# Side-chain replacements in a nanobody against a Pseudomonas histidine kinase

The surface this nanobody covers is largely helical, with a tryptophan, leucines and alanines lying among charged side chains. It belongs to a Pseudomonas histidine kinase, possibly represented here by a single domain. All structures and effects on binding are computed rather than measured, reflecting a prediction model's assessment of each interface.

Target sequence: MDDDDAKHGNVRTFQQDAKRLLAVADDCMAHLHLIANDPDACRCLGTALAALVRRSALAGVDEVTRHAEQLRYLLYGACQQRCLAGPVLPCAQACLTLLAWQLELLDPQTCRIGLDEQEQHRLLDDLTSALYLAGLRGHPSRSPLAFSRAAEDP

Starting nanobody: QVQLQESGGGLVQAGGSLRVSCAASGRISEDATMAWFRQAPGKEREFLAAMADDRPTPYGDSVRGRFTISRDYAKNSVDLQLDGLRPEDTAVYYCAALYSETGNTFSLWLAYWGQGTQVTVSS

Predicted complex (target, then binder):
């Protein structure tokens, strides 16, 4: 079997698997919009993103791997600190939505997405900022202290 | 078959405004993630903003501070308001949608693309 044919088959298989994993993540997000910080939805989201990172790395799709890894890292922290609520949710959804478009645009022959990265960086910055405001700053508090009156202090 | 039709493009002077609209057949815009992209000749396609489901989206409000995405449920459309236009905004603007019809359909969703609408900004 030619190694080039095996590589192209791996990327196409990855695209199908990745779309499925991202659809699972999207369902987890829909649940989190109804019940913030739900442990089952957080676990499901984390598992889907971890699988996406693993599969994209194995397929050699570096652009997806980098984006998914950054998102997974941020959302893992949010889940652990029960900050996956409020303004964090729309920012996380935006990142997942862009990942969906990146997967749709991925060219299996070149392993390139062909999409400008400016908005990806902006959306990750927005998510990071939302997480910082939600309570990742230096208050040693429990959920859901991030939106408490202490967090509203001018 | 789902179809997306863009409208509202055209020629405008620098500093001007345009509103581009994407009308969808059926109920796709209520149940789908709708997005706007653009592509200038010789450049990579650029993601501009997206609108997910029936929730107001924060995506469009933060894109460059000049573009705003909105949904019109009565018209079944997703619009992109382009303010403060500059010659470098000249591009074909594309509407797109990601749609999954059932909760356990395939794990795959279907992508739909409009034909695009030309926006040309002159100095």
């Amino acid at each position: 079997m030619d190694d080039d044919d095996a590589k192209h088959g791996n990327v196409r298989t990855f695209q199908q698997d990745a779309k499925r994993l991202l659809a699972v993540a999207d369902d987890c997000m829909a649940h989190l919009h109804l019940i913030a910080n739900d442990p089952d939805a957080c676990r499901c989201l984390g598992t889907a993103l971890a699988a996406l990172v693993r599969r994209s790395a194995l397929a050699g799709v570096d652009e997806v791997t980098r984006h998914a890894e950054q998102l997974r890292y941020l959302l893992y922290g949010a889940c652990q600190q029960r900050c996956l609520a409020g303004p964090v949710l729309p920012c996380a959804q935006a990142c997942l939505t862009l990942l969906a478009w990146q997967l749709e645009l991925l060219d299996p022959q070149t392993c390139r997405i062909g999409l400008d990265e400016q908005e990806q960086h902006r959306l990750l910055d927005d998510l990071t900022s939302a997480l910082y405001l939600a309570g990742l700053r230096g208050h040693p508090s429990r959920s859901p202290l991030a939106f408490s009156r202490a967090a509203e202090d001018p | 078959q789902v179809q997306l039709q863009e409208s509202g493009g055209g020629l405008v002077q620098a500093g001007g405004s345009l509103r581009v609209s994407c009308a969808a057949s059926g109920r796709i815009s209520e149940d789908a993630t709708m997005a706007w992209f653009r592509q200038a000749p010789g450049k990579e396609r650029e993601f501009l903003a997206a609108m997910a489901d029936d929730r107001p989206t924060p995506y469009g409000d933060s894109v460059r501070g000049r573009f705003t995405i909105s949904r019109d449920y009565a018209k079944n459309s997703v619009d992109l308001q382009l303010d403060g236009l500059r010659p470098e905004d000249t591009a074909v603007y594309y509407c797109a949608a990601l749609y999954s019809e059932t909760g356990n359909t395939f794990s795959l969703w279907l992508a739909y693309w409009g034909q695009g609408t030309q926006v040309t900004v002159s100095s």

Numbering is sequential along each chain, without an antibody scheme, and residues are the binder's unless marked as the target's. Initially, framework residues F37, F47 and W113 gather around target W101, joined by A35, A96 and L98 from the complementarity-determining regions (CDRs). Each trial modifies the working design, the best found so far.

## Trial 1: R55G, G103V, S107T, W109F

These replacements make a far poorer predicted binder. In CDR3, W109 originally rests against target K19, L22 and A100, while the other three positions contribute little contact. Phenylalanine offers a smaller ring, but the variant cannot be placed reliably, so the cause remains open.

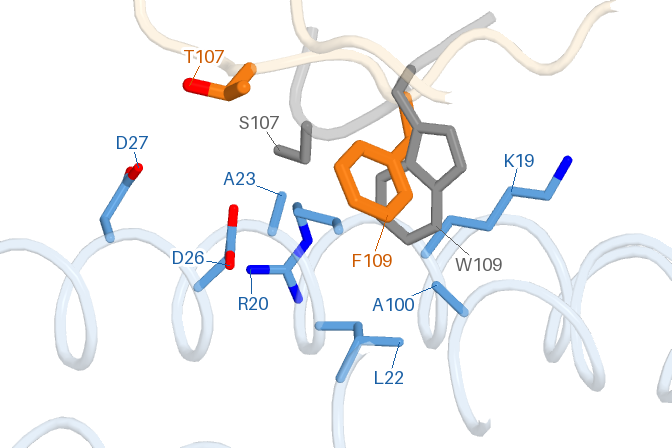
W109F and S107T on the earlier pose near target K19, L22 and A23, with old side chains gray, new ones orange and target residues blue. Throughout, dashed lines are the polar contacts of just the one model drawn; the discussion ignores those that don't recur across predictions.

## Trial 2: R55S, Y59F, A97D, L108H

Predicted binding is much weaker with this set, and no dependable pose emerges. Beforehand, L108 meets target Q16 and K19, CDR2 residues R55 and Y59 skim the surface, and A97 grazes target W101. A charge beside that ring may be costly, although A97D is not tested alone.

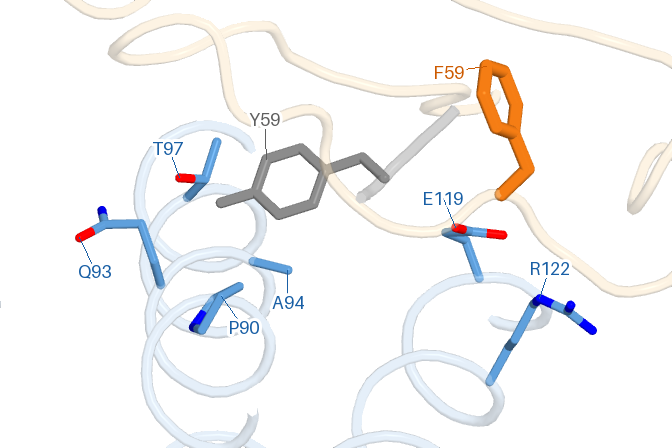
Y59F on the earlier pose, near target A94, E119 and R122.

## Trial 3: A32Y, R55G, G103V, A111L

This variant ranks far lower. Of the original residues, only A111 in CDR3 makes substantial contact, against target E104. Leucine might crowd that site, but the pose is too uncertain to tell.

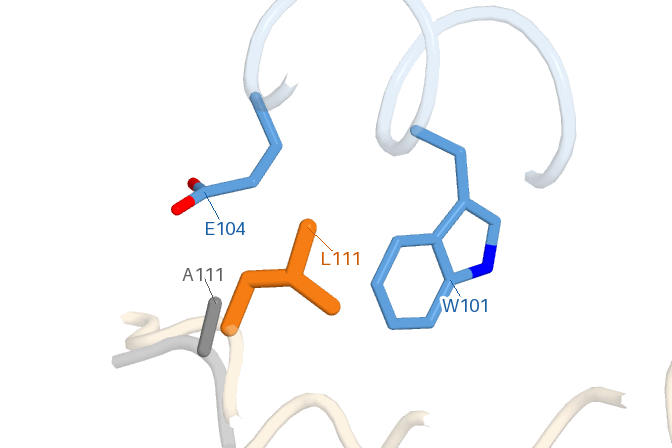
A111L on the earlier pose, beside target W101 and E104.

## Trial 4: T33F, A96D, W109Y, A111K

The combination is a much poorer predicted binder, with no reliable placement. In the working design, A96 lies against target W101, T33 brushes it, and W109 and A111 meet target A100 and E104 respectively. Burying aspartate against the tryptophan could outweigh any attraction between K111 and target E104.

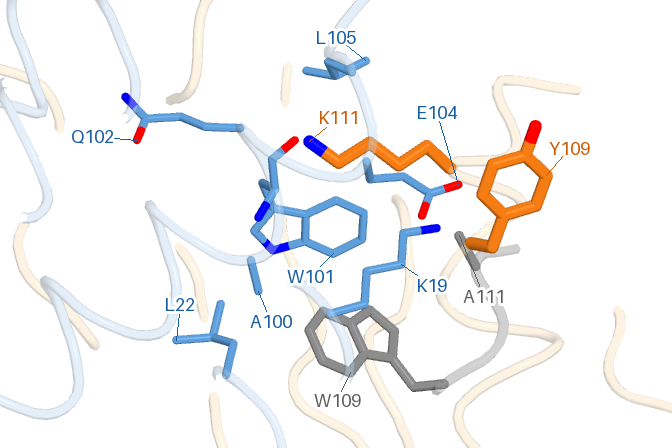
W109Y and A111K on the earlier pose, near target L22, A100 and E104.

## Trial 5: R55Y, Y59R, A111I

Predicted binding again becomes far weaker. R55 initially skims target H33 and Q93, and Y59 target A94; their successors' contacts are uncertain. Every enlargement of A111 accompanies a steep fall, hinting at limited room beside target E104, though other replacements are always present.

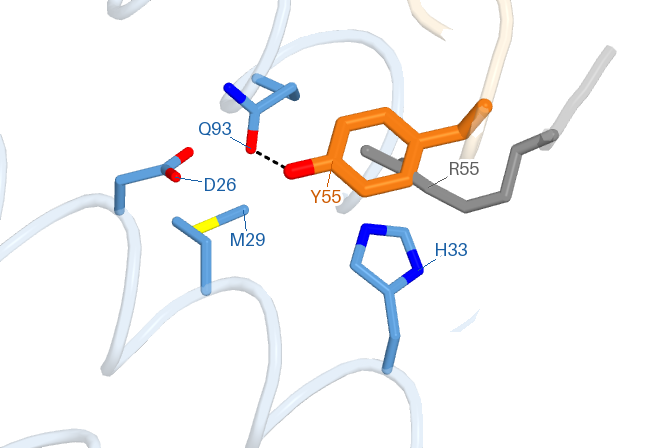
R55Y near target D26, M29, H33 and Q93.

## Trial 6: D54Q, S107D, L108T

These replacements give a far better predicted binder, which becomes the working design. Their own contacts do not explain the gain: position 54 in CDR2 has no steady partner, 107 still grazes target A23, and T108 gives up leucine's contacts with target Q16 and K19.

Elsewhere, R55 gains a salt bridge to target D26, F106 reaches target T97, and W109 hydrogen-bonds to target E104. The benefit may therefore come indirectly, through how the loops settle.

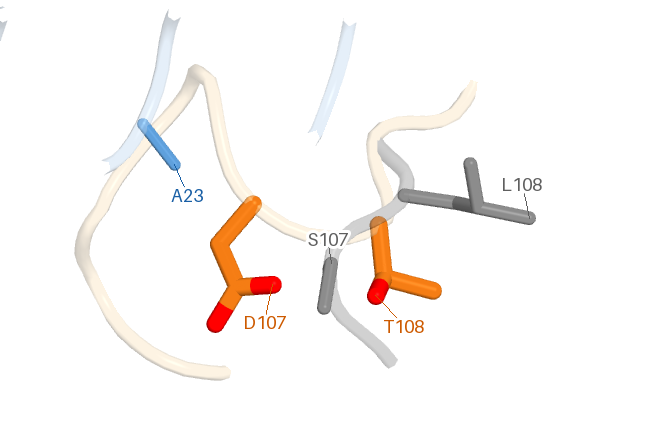
S107D and L108T near target A23, with the old binder laid onto the new pose.

## Trial 7: P58L, N104G, D107R

The variant ranks far below the working design. R107 forms salt bridges with target D26 and D27, but G104 loses asparagine's hydrogen bond to target D27, and L58 keeps target A94 while losing target P90. The pose shifts, and F47 leaves target L98 and W101. New charge pairs thus need not improve the whole interface.

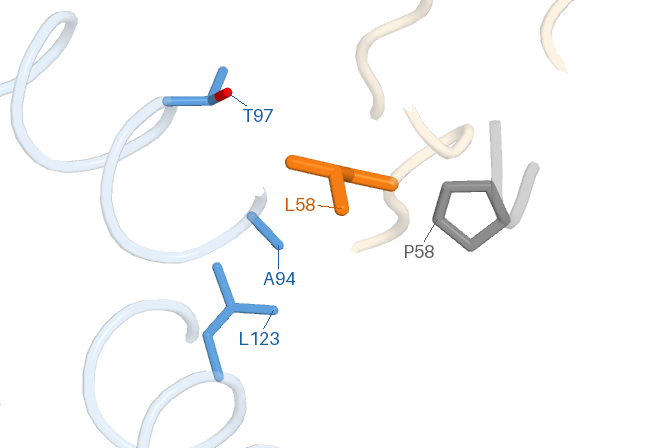
P58L near target A94, T97 and L123, with the old binder laid onto the new pose.

## Trial 8: A35V, P58S, A97F, F106I

Much weaker predicted binding follows, without a trustworthy pose. In CDR3, F106 previously spans target L22, A23, D26, T97 and A100, a patch that isoleucine may fill less well. A35V and A97F also add bulk beside target W101, where space may be tight.

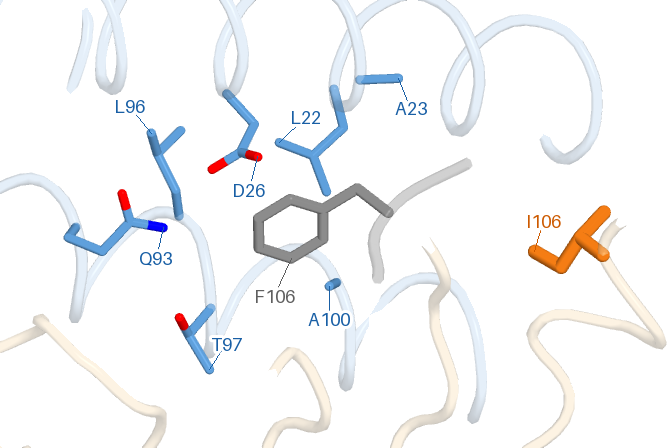
F106I on the earlier pose, among target L22, A23, D26, T97 and A100.

## Trial 9: P58L, L98Y, N104F, D107N

This set yields a far poorer predicted binder whose placement is unresolved. N104F removes the amide that hydrogen-bonds to target D27, L98Y enlarges a side chain against target W101, and P58L alters the residue facing target P90 and A94. Any could contribute.

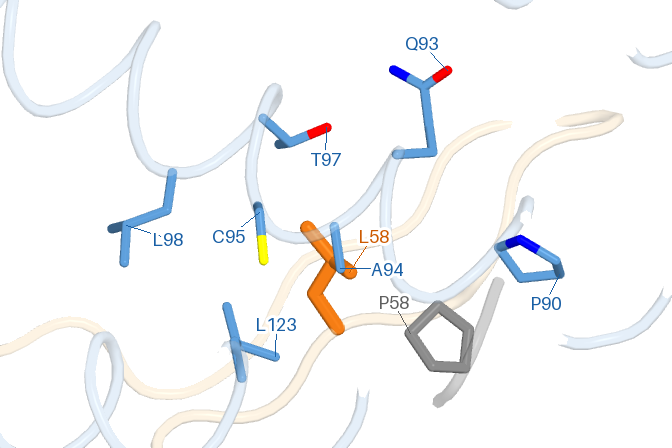
P58L on the earlier pose, near target P90, A94 and L123.

## Trial 10: A52S, S100K, W109F, L110V

Predicted binding is stronger, and all four replacements are carried forward. Where S100 in CDR3 has no steady partner, K100 lies along target A23 and forms salt bridges with target D26 and D27. F109 loses tryptophan's contact with target K19 and hydrogen bond to target E104, but covers target L22, A23, D26 and A100. Positions 52 and 110 make no lasting contact.

A lysine at the acidic pair, beside a compact ring, plausibly compensates for F47 leaving target L98 and W101, although no replacement is isolated.

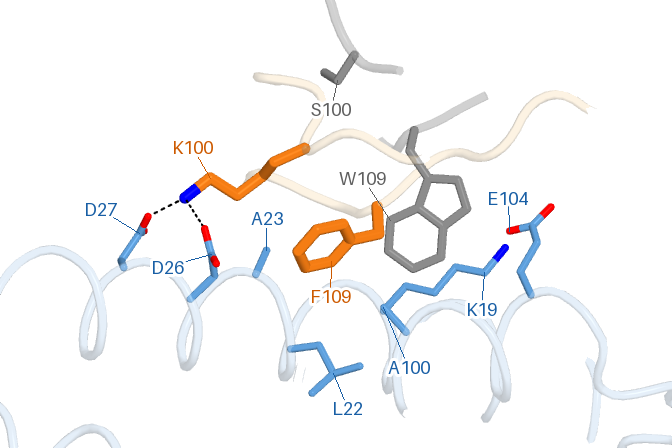
W109F and S100K near target L22, A23, D26, D27 and A100.

## Trial 11: T33K, Y59R, F106W, D107W

The resulting design ranks far lower and adopts a different pose. Position 106 moves from target R20 to target K19 and A23, while 107 leaves target D27 for target T97 and A100. K33 lies against target W101, and R59 trades target E119 for a backbone hydrogen bond with target D116. The two bulky rings may favor a less suitable arrangement of CDR3.

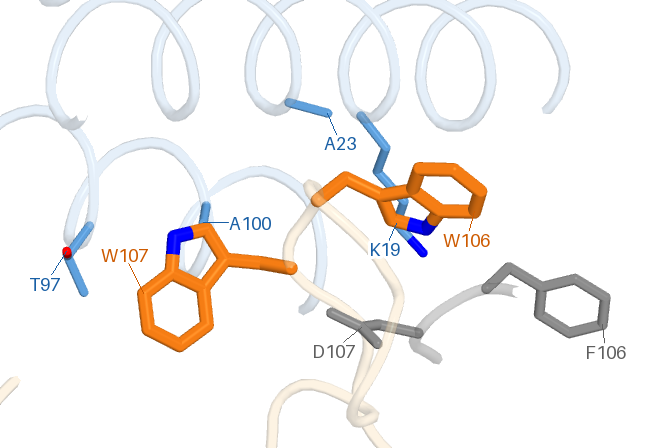
D107W and F106W near target K19, A23, T97 and A100, with the old binder laid onto the new pose.

## Trial 12: R55S, Y59F, F106L, F109L

Together these make a poorer predicted binder. S55 loses the salt bridge to target D26, and F59 the contact with target E119, while L106 still meets target R20. L109 gains a backbone hydrogen bond to target K19 but no longer covers target D26 and A100. Both the lost charge pair and the reduced coverage may matter.

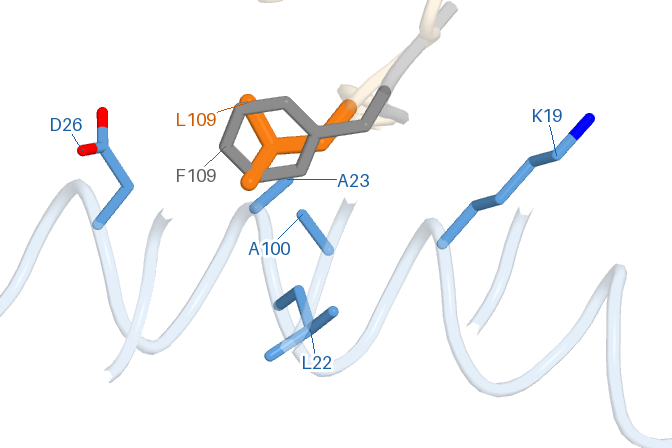
F109L near target K19, L22, A23, D26 and A100.

## Trial 13: P56T, P58I, L98R, F106Y

Predicted binding weakens sharply. In CDR2, T56 shifts from target P90 to target Q93, and I58 adds target T97; in CDR3, Y106 stays on target R20. R98 retains target A100 and W101 and gains a salt bridge to target E104, while R45 loses its backbone bond to target G114. Bringing a charge onto that nonpolar patch may cost more than the bridge returns.

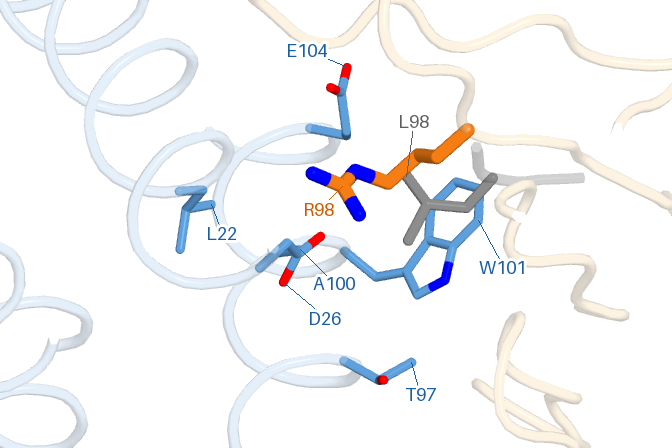
L98R beside target A100, W101 and E104.

## Trial 14: T33S, P56T, K100L, F106Y

This combination ranks much lower. L100 keeps contact with target A23 but cannot form lysine's salt bridges to target D26 and D27, a likely source of the decline. Y106 adds a hydrogen bond to target R20, T56 loosens against target P90, and position 33 remains marginal.

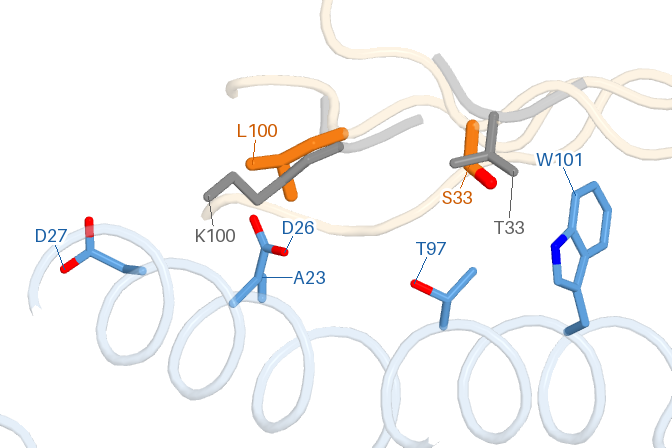
K100L and T33S near target D26, D27, T97 and W101.

## Trial 15: D53S, P56T, P58I, Y99A

A better predicted binder results and becomes the working design. Unlike the unpartnered aspartate, S53 hydrogen-bonds to target D26 and Q93, and it removes a negative charge near an acidic patch. T56 keeps target P90, I58 adds target T97 to its contacts with target A94 and L123, and position 99 stays uninvolved. T33 also gains a hydrogen bond to target W101.

Since P56T and P58I also appear in the much weaker trial 13, their value cannot be separated from the accompanying replacements.

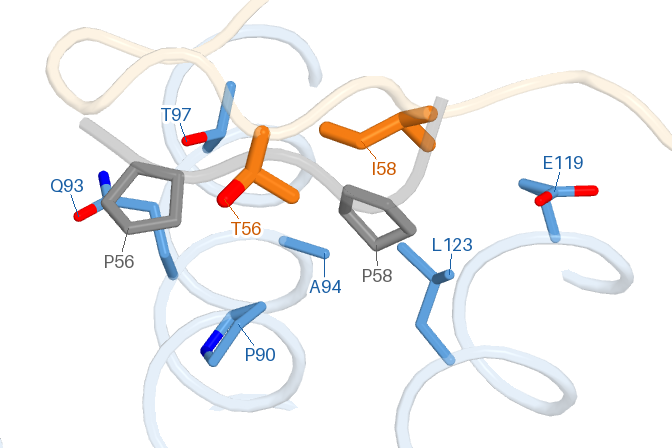
P58I and P56T near target P90, A94, T97 and L123, with the old binder laid onto the new pose.

## Trial 16: S53H, Y59G, D107H, T108V

Predicted binding is weaker here. H107 replaces a likely repulsion from target D27 with a hydrogen bond, but other bonds disappear: those of S53 to target D26 and Q93, Y59 to target R122, and T108 to the backbone of target R20. Valine, lacking threonine's hydroxyl, rests on target K19 instead. These losses appear to outweigh the gain.

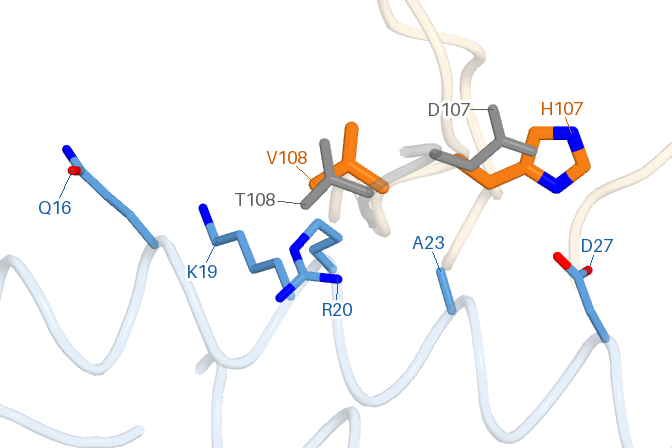
T108V and D107H near target K19, R20 and D27.

## Trial 17: I58M, Y59D, A97L, F109W

The variant is a far poorer predicted binder. M58 loses target L123, while positions 59 and 97 keep their contacts. W109 gains target K19 and a hydrogen bond to the backbone of target L22, but leaves target A100. The bonds from T33 to target W101 and S53 to target Q93 vanish, suggesting that the set unsettles neighboring loops.

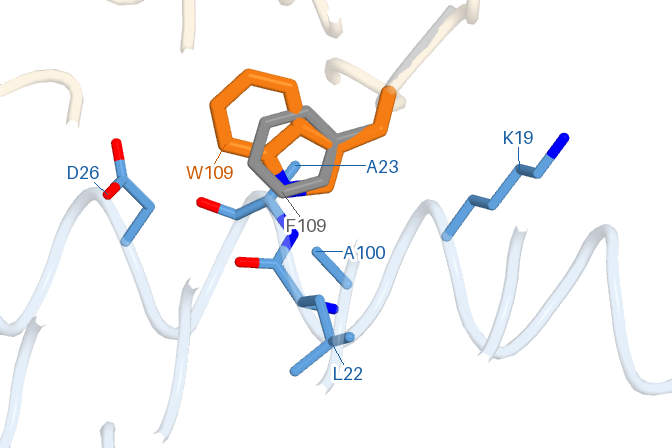
F109W among target K19, L22, A23, D26 and A100.

## Trial 18: Q54M, T56K, F109G

With these replacements the design ranks far lower. M54 exchanges target A30 for target L89 and P90, and K56 gains a salt bridge to target D126. However, G109 merely grazes target K19, and S53 loses its hydrogen bonds. Stripping the ring from target L22, A23, D26 and A100 is a plausible cause.

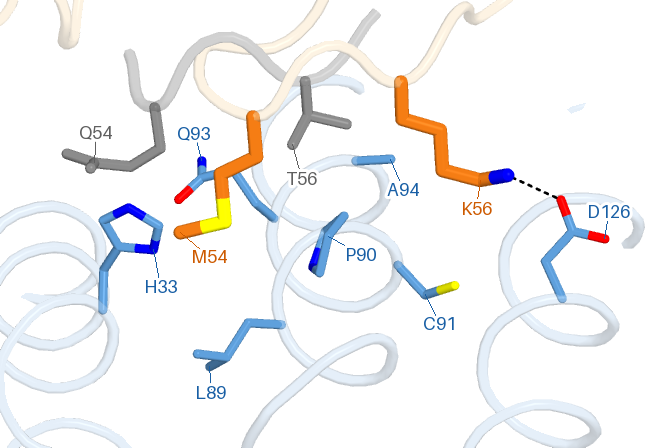
Q54M and T56K near target H33, P90, Q93 and D126.

## The combined replacements

The best design is that of trial 15, which also carries the replacements of trials 6 and 10. It is a far better predicted binder than the start, with a confidently modelled interface.

Final nanobody: QVQLQESGGGLVQAGGSLRVSCAASGRISEDATMAWFRQAPGKEREFLAAMSSQRTTIYGDSVRGRFTISRDYAKNSVDLQLDGLRPEDTAVYYCAALAKETGNTFDTFVAYWGQGTQVTVSS

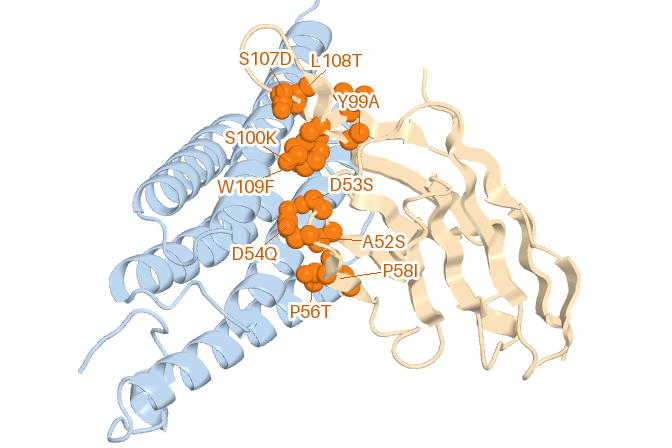
The final complex, with the target pale blue, the binder pale orange and side chains that differ from the start as orange spheres.

Because replacements come in groups, preferences at single positions remain inferences. The predictions favor a mostly nonpolar enclosure for target W101, built from T33, F37, L98 and small residues at 35 and 96, with F47 on target L98 and L115. The acidic target pair D26 and D27 suits lysine at 100, supported by a small hydrogen-bonding residue at 53. Phenylalanine at 109 covers target L22, A23 and A100, isoleucine at 58 spans target A94, T97 and L123, and threonine at 108 bonds to the backbone of target R20.

The predictions disfavor sets that bring charge or bulk around target W101, enlarge A111, or remove the charge at 100 or the ring at 109. They also caution against gaining a salt bridge at the expense of established packing.